# Nanobody variants against a DnaD domain protein

The target was the DnaD domain protein of *Staphylococcus haemolyticus*.

Target sequence: KSKKNYTRKNNSSINSDSDISKIFQLITKEIEMIQSPLKLQELEDEINLIKDNKLEITKVAIKYCKENNKDINYLIKVLKNWNNQGVDTKEKALAKVTPKKKKSNETDDVFATMKEKLGAN

Starting nanobody (numbered sequentially along the chain): EVQLVESGGGLVQAGGSLRLSCAASGSVFLEYLSGWYRQAPGKQRVVVASILTSGSTLYSNSVKGRFTISRDNAKNTVYLQMNSLKPEDTAVYYCWLFDPRDEEYWGQGTQVTVSS

Predicted complex (target, then binder):
Amino acid sequence: KSKKNYTRKNNSSINSDSDISKIFQLITKEIEMIQSPLKLQELEDEINLIKDNKLEITKVAIKYCKENNKDINYLIKVLKNWNNQGVDTKEKALAKVTPKKKKSNETDDVFATMKEKLGAN
Amino acid sequence: EVQLVESGGGLVQAGGSLRLSCAASGSVFLEYLSGWYRQAPGKQRVVVASILTSGSTLYSNSVKGRFTISRDNAKNTVYLQMNSLKPEDTAVYYCWLFDPRDEEYWGQGTQVTVSS
């Protein structure tokens, strides 16, 4: 029972319909129009778990997905992981998508085979 | 337990308008995820518009600005207002509802035919 979801009297960042609408418009524009009702529900649930900085954190994930040609399934997984790891600021989200060695122009999946050739660089 | 009945389809000239209705019976899920799909001849079924549990609306690029999804909780009905219709919009339109028990419900479909 989702009794807590009916409190919309405060238009704060915690429960802003404007942020949810902006996020889903951006997902549709940058990634894809979600075809699966189940994926829509899962994604909305994960986004609603982000109490603070919802728009900023989710934008980081969406941008990463777009730049690395990841789909909605990947986005859902990323947000689930971040919610479990306590990612509650933009800076923490950026740290998750930024290579530790500052290799900002590298995509992990695309360069996996090149890593074999060069070792661990 | 939930039954979805679509209505409002038909034949219309390009540039015209139609309003589809999808009445839900049985257990009422007024604020649940719902939407409309369409399937053109020989094509796969694709989403046209969705209403999220938050009330936010989403549209495919092909219909954005021309179609409006809405719901009337008192009548337990989801609507799709289709304006500026094009021959490319010709399809069977299905409504759908996702309830909190993680079950999907689909209507029988209603034919929309847009003549040039």

All structures and effects below were computed, not measured, and real binding may differ.

## p.Leu33Pro + p.Leu58Ile

In the starting nanobody, the first template, CDR1 Leu33 rested against target Pro37, Leu40 and Gln41, and CDR2 Leu58 against target Phe24 and Met33. Replacing them with proline and isoleucine gave a large predicted loss. The variant could not be placed reliably on the target, perhaps because two hydrophobic contacts were reshaped at once.

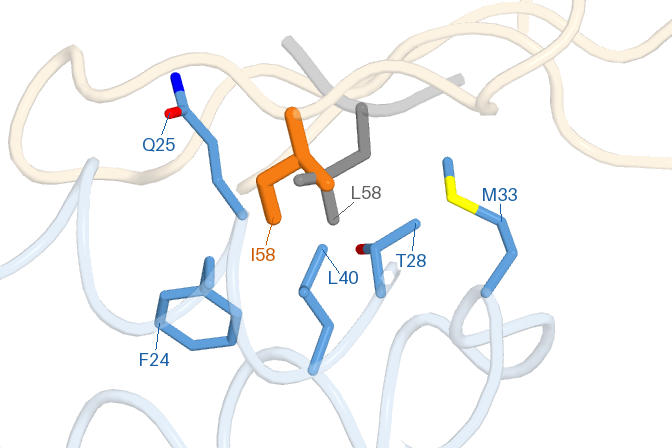
p.Leu58Ile near target Phe24, Met33 and Leu40, with the old side chain gray, the new one orange and target residues blue. Each close-up shows one of several predicted models, with close polar atoms joined by dashes; the text counts only contacts that most of the models share.

## p.Leu33Pro

Here only Leu33, the neighbor of target Pro37, Leu40 and Gln41, was changed. The variant was expected to be a weaker binder, and its pose was uncertain. Proline has less reach and no backbone NH, so it may have disturbed both the contact and the strand beneath. The loss was smaller than before, suggesting that p.Leu58Ile had added a cost.

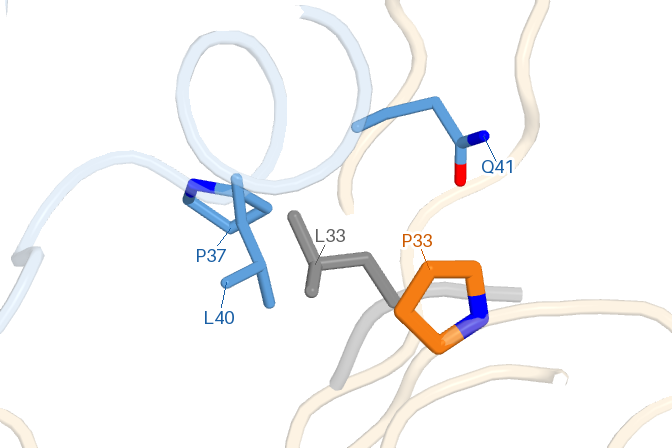
p.Leu33Pro beside target Pro37, Leu40 and Gln41.

## p.Tyr59Val

CDR2 Tyr59, which only grazed target Thr28 and Met33, became valine. This was predicted to be neutral, and the template was kept. Valine remained just as peripheral, but the pose shifted: binder Ser60 met target Met33, while the backbone of binder Thr57 lost its hydrogen bond to target Gln25. The ring apparently contributed little.

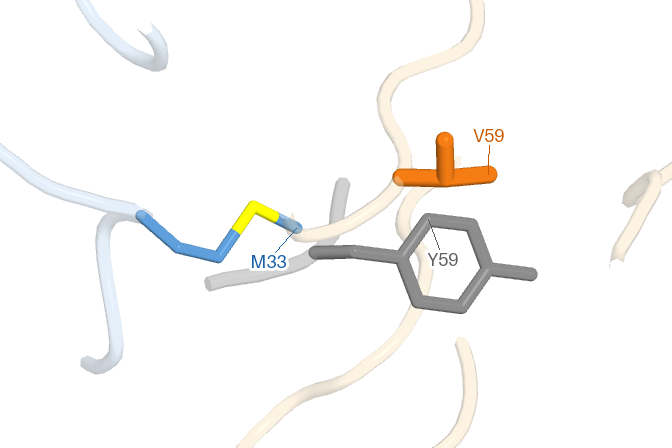
p.Tyr59Val beside target Met33.

## p.Ser50Trp + p.Glu104Leu

CDR2 Ser50 lay at the fringe of target Met33 and Leu40, and CDR3 Glu104 touched target Pro37. With tryptophan and leucine in their places, the variant came out level in the prediction and was not adopted. Trp50 contacted target Met33, Pro37 and Leu40 and hydrogen-bonded to the Ile34 backbone, while Leu104 still touched Pro37. Why the extra contacts brought no gain was unclear.

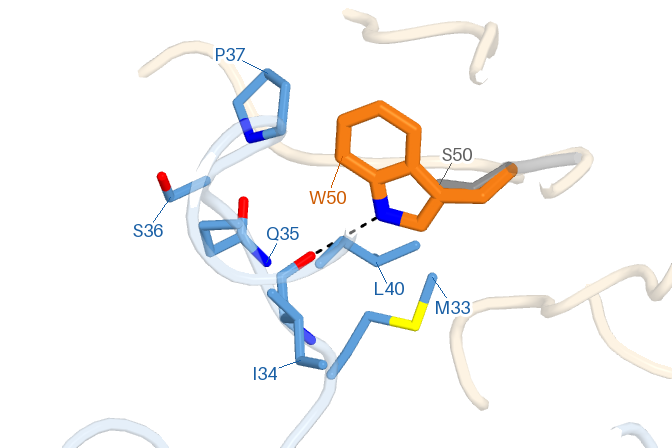
p.Ser50Trp near target Met33, Ile34, Pro37 and Leu40, with the old binder overlaid on the new pose.

## p.Leu58Tyr + p.Phe98Ile

Tyrosine replaced Leu58 beside target Phe24 and Met33, and isoleucine replaced CDR3 Phe98, which lay against target Pro37, Leu38 and Gln41. The pair was predicted to be deleterious. No dependable pose emerged. A larger, polar-tipped ring may have suited the leucine's site poorly, although the two effects could not be separated.

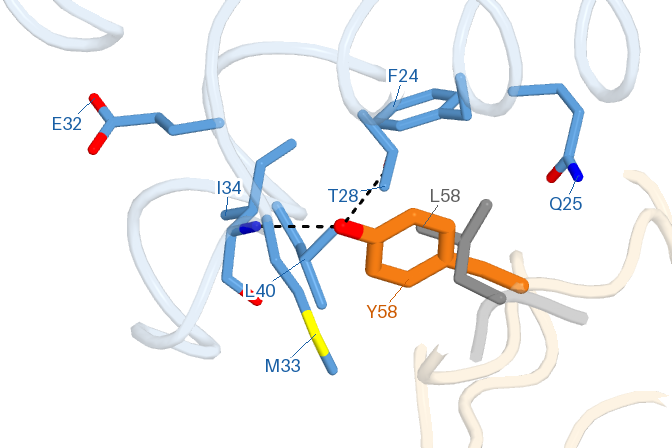
p.Leu58Tyr among target Phe24, Thr28, Met33 and Leu40.

## p.Leu33Glu + p.Trp96Tyr

Leu33, contacting target Pro37, Leu40 and Gln41, became glutamate, and CDR3 Trp96, also touching Pro37, became tyrosine. This variant came out far behind in the prediction, with no credible placement. Burying a charge against nonpolar residues is costly and offered one explanation, but neither change was tested alone.

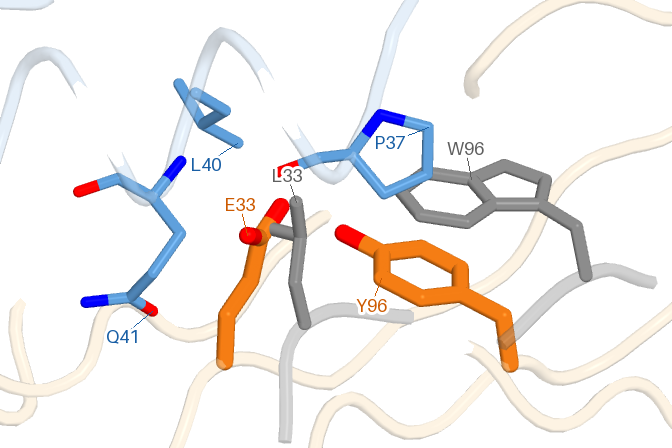
p.Leu33Glu and p.Trp96Tyr around target Pro37, Leu40 and Gln41.

## p.Leu52Trp

CDR2 Leu52 sat among target Phe24, Leu40 and Glu44. Tryptophan here was expected to make a much weaker binder. The complex could not be modelled with confidence, probably because the indole was too large for a space that leucine already filled.

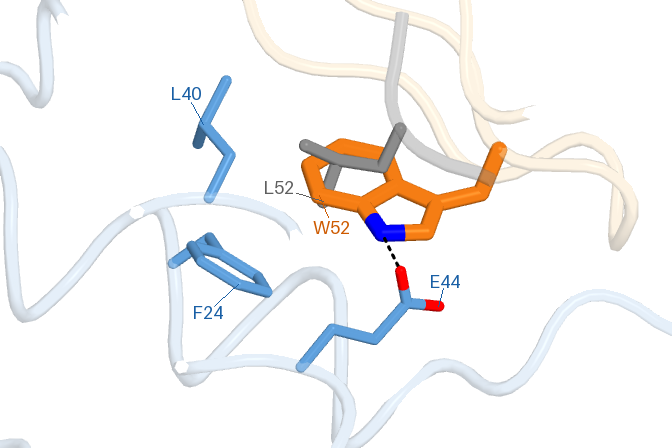
p.Leu52Trp beside target Phe24, Leu40 and Glu44.

## p.Phe98Val

Valine alone replaced Phe98, the ring lying against target Pro37, Leu38 and Gln41. The result was a predicted gain, and this variant became the template. Val98 kept all three partners, so the contacts did not explain the gain; a compact side chain may have fitted the helix surface more easily. The earlier loss with p.Leu58Tyr + p.Phe98Ile now pointed tentatively to the tyrosine.

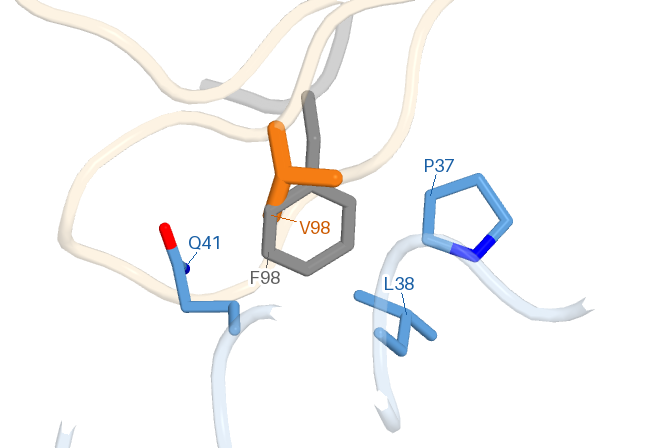
p.Phe98Val against target Pro37, Leu38 and Gln41.

## p.Thr53Trp + p.Glu104Tyr

CDR2 Thr53 hydrogen-bonded to target Glu44 through both backbone and side chain, while Glu104 touched target Pro37. Changing them to tryptophan and tyrosine was predicted to be strongly deleterious. The binding position became uncertain. Removing the threonine hydroxyl and crowding Glu44 was a plausible cause, though Tyr104 may have contributed.

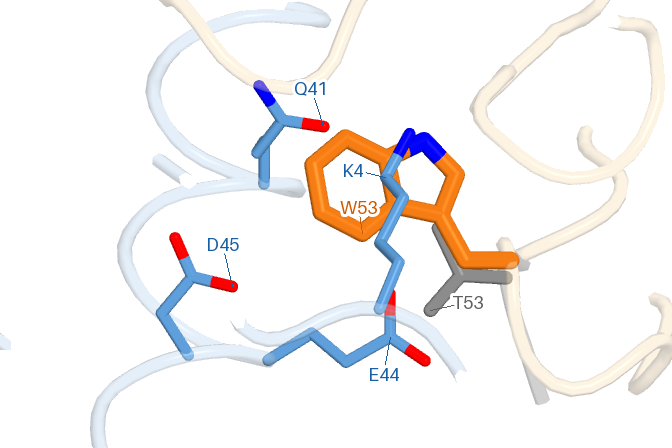
p.Thr53Trp near target Gln41, Glu44 and Asp45, with the variant overlaid on the earlier pose.

## p.Leu58Ser + p.Tyr59Asp

Serine replaced Leu58, the partner of target Phe24 and Met33, and aspartate replaced Tyr59, which brushed target Thr28 and Met33. A large predicted loss followed, without a trustworthy pose. Serine probably left the hydrophobic patch uncovered, but the new charge next door could also have been responsible.

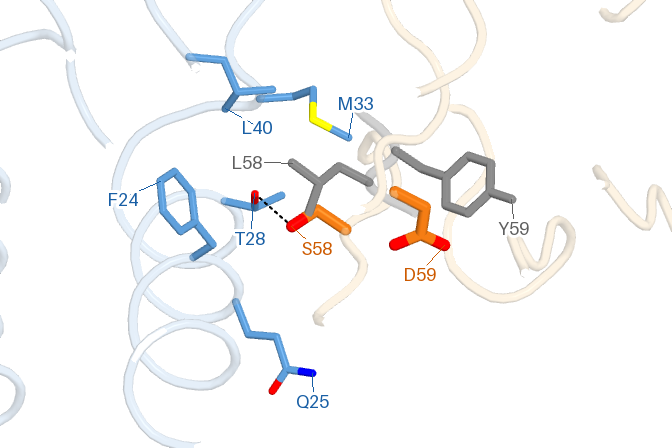
p.Leu58Ser and p.Tyr59Asp near target Phe24, Thr28 and Met33.

## p.Leu58Trp

Leu58, against target Phe24 and Met33, was changed on its own to tryptophan. The prediction put this variant far behind the template and gave it no reliable placement. Together with the losses in variants carrying isoleucine, tyrosine or serine, this suggested that the site depended on leucine's size and shape as well as its hydrophobicity.

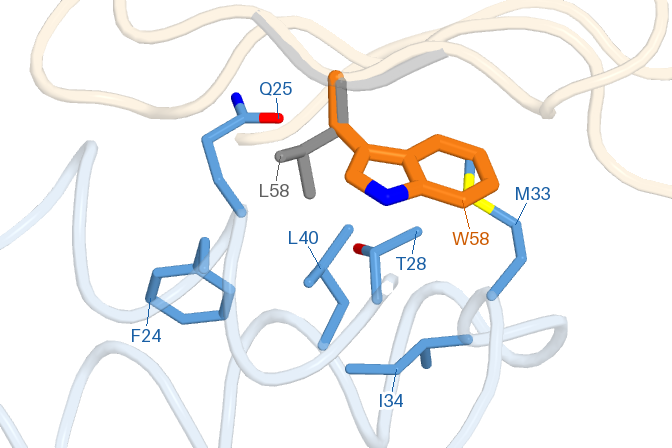
p.Leu58Trp near target Phe24, Met33 and Leu40, with the variant overlaid on the earlier pose.

## p.Asp102Arg

In the template, CDR3 Asp102 hydrogen-bonded to target Gln41 but lay close to the similarly charged target Asp45. The arginine variant was expected to be a stronger binder and became the new template. Arg102 retained a hydrogen bond to Gln41 and formed a salt bridge with Asp45. Turning repulsion into attraction along this acidic helix was the likely reason.

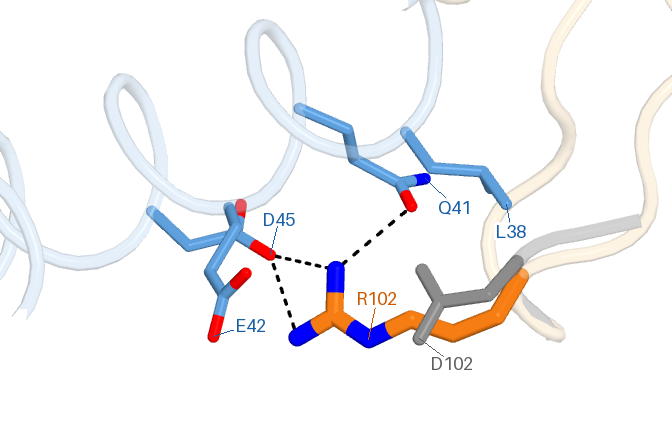
p.Asp102Arg near target Gln41, Glu42 and Asp45, with the old binder overlaid on the new pose.

## p.Ser56Thr + p.Trp96Val

CDR2 Ser56, which touched target Ser21 and hydrogen-bonded to its backbone, became threonine, and Trp96, against target Pro37, became valine. The pair came out ahead in the prediction and was carried forward. Thr56 still touched Ser21 but lacked the hydrogen bond, and Val96 stayed against Pro37.

Elsewhere, binder Tyr37 gained side-chain contact with target Gln35 and binder Leu58 reached target Leu40, while binder Asp99 lost a backbone hydrogen bond to target Gln41. Removing the indole may have let the surfaces settle closer, but neither change could be credited alone.

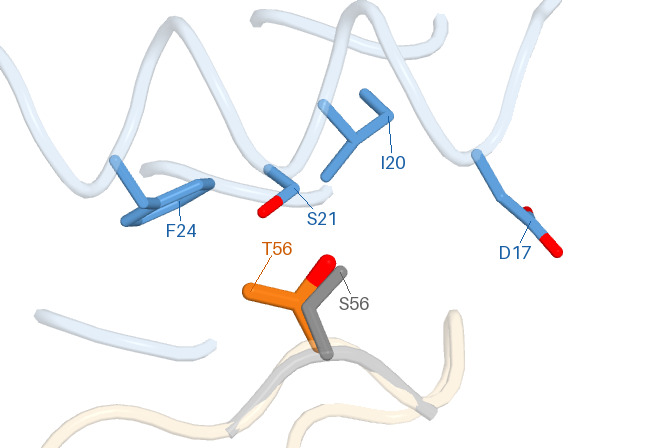
p.Ser56Thr near target Ile20, Ser21 and Phe24, with the old binder overlaid on the new pose.

## p.Leu33Tyr

Leu33, now contacting target Leu40 and Gln41, became tyrosine. The change was predicted to be deleterious. Tyr33 touched only Gln41, and binder Leu58 also lost contact with Leu40. As with proline and glutamate, the replacement seemed unable to reproduce leucine's fit against this hydrophobic residue.

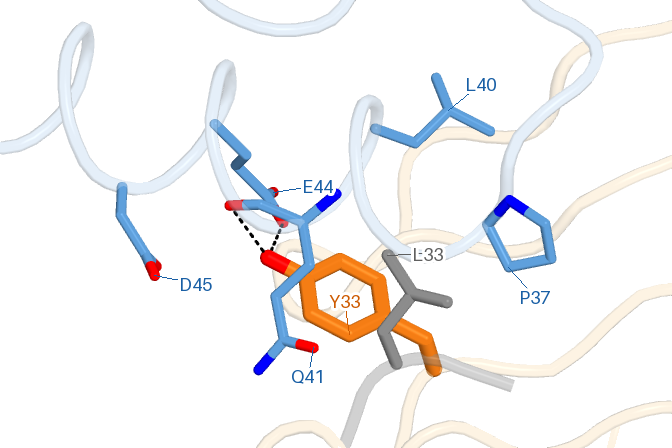
p.Leu33Tyr near target Pro37, Leu40 and Gln41.

## p.Ser54Asp

CDR2 Ser54 bonded to target Glu44 through its backbone and hydroxyl. Aspartate brought neither a predicted gain nor a loss, so the template stood. In a shifted pose, Asp54 kept the backbone bond and touched target Ile20, but lost the side-chain bond and brought negative charge near Glu44. Binder Asp99 regained its bond to target Gln41. These effects may have cancelled.

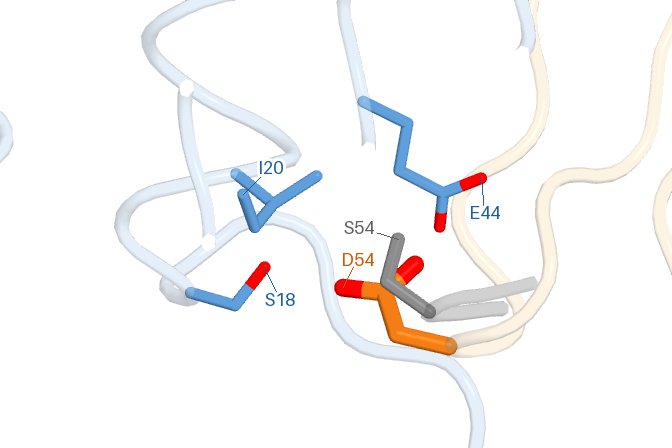
p.Ser54Asp near target Ile20 and Glu44, with the old binder overlaid on the new pose.

## p.Glu104Leu

Leucine replaced Glu104, which in this template touched target Pro37 and Leu38. The change was predicted to be neutral and was not retained. Leu104 had the same partners, suggesting that the contact did not depend on the charge.

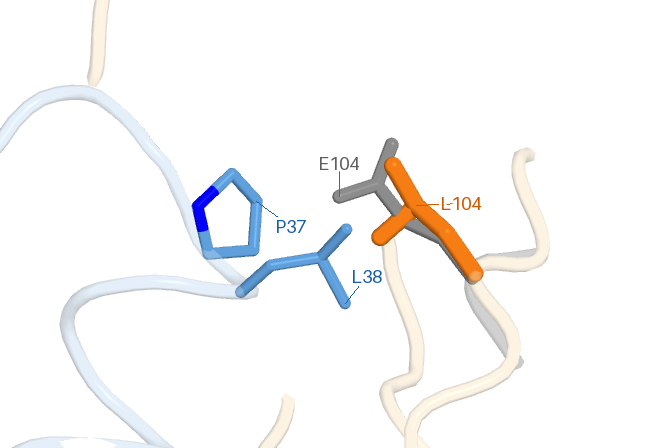
p.Glu104Leu beside target Pro37 and Leu38.

## Final design

The best design carried p.Ser56Thr + p.Trp96Val + p.Phe98Val + p.Asp102Arg. It was expected to be a much stronger binder than the starting nanobody, and its interface was modelled with confidence.

Final sequence: EVQLVESGGGLVQAGGSLRLSCAASGSVFLEYLSGWYRQAPGKQRVVVASILTSGTTLYSNSVKGRFTISRDNAKNTVYLQMNSLKPEDTAVYYCVLVDPRREEYWGQGTQVTVSS

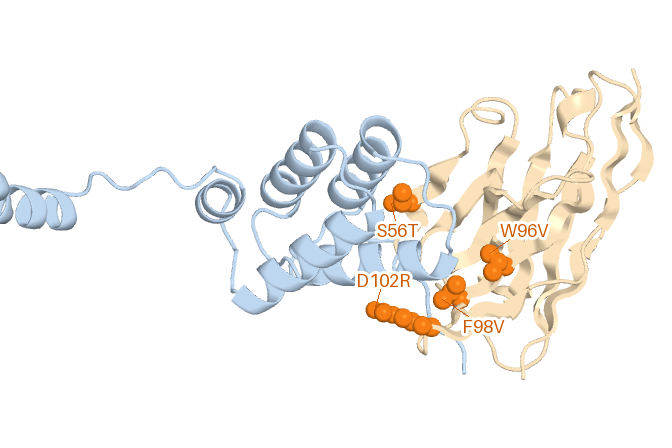
The final complex, with the target pale blue, the binder pale orange and side chains that differ from the start as orange spheres.

## What the predictions favored

The predictions favored leucines at binder positions 33, 52 and 58, covering target Phe24 and Leu40. Every variant that altered one of them fell behind, so bulky aromatics there, and proline at 33, were best avoided. Around target Pro37, compact valine was preferred to phenylalanine at 98, and valine at 96 was favored together with Thr56. Position 102 favored a positive charge facing target Asp45 over a negative one.

The modelled interface also retained hydrogen bonds from binder Thr53 and Ser54 to target Glu44, from Thr57 to target Gln25, and from framework Tyr37 and Val47 to target Gln35. A small hydroxyl-bearing residue appeared the safer choice at 53. Positions 50, 54, 59 and 104 accepted some substitutions, but with no predicted benefit.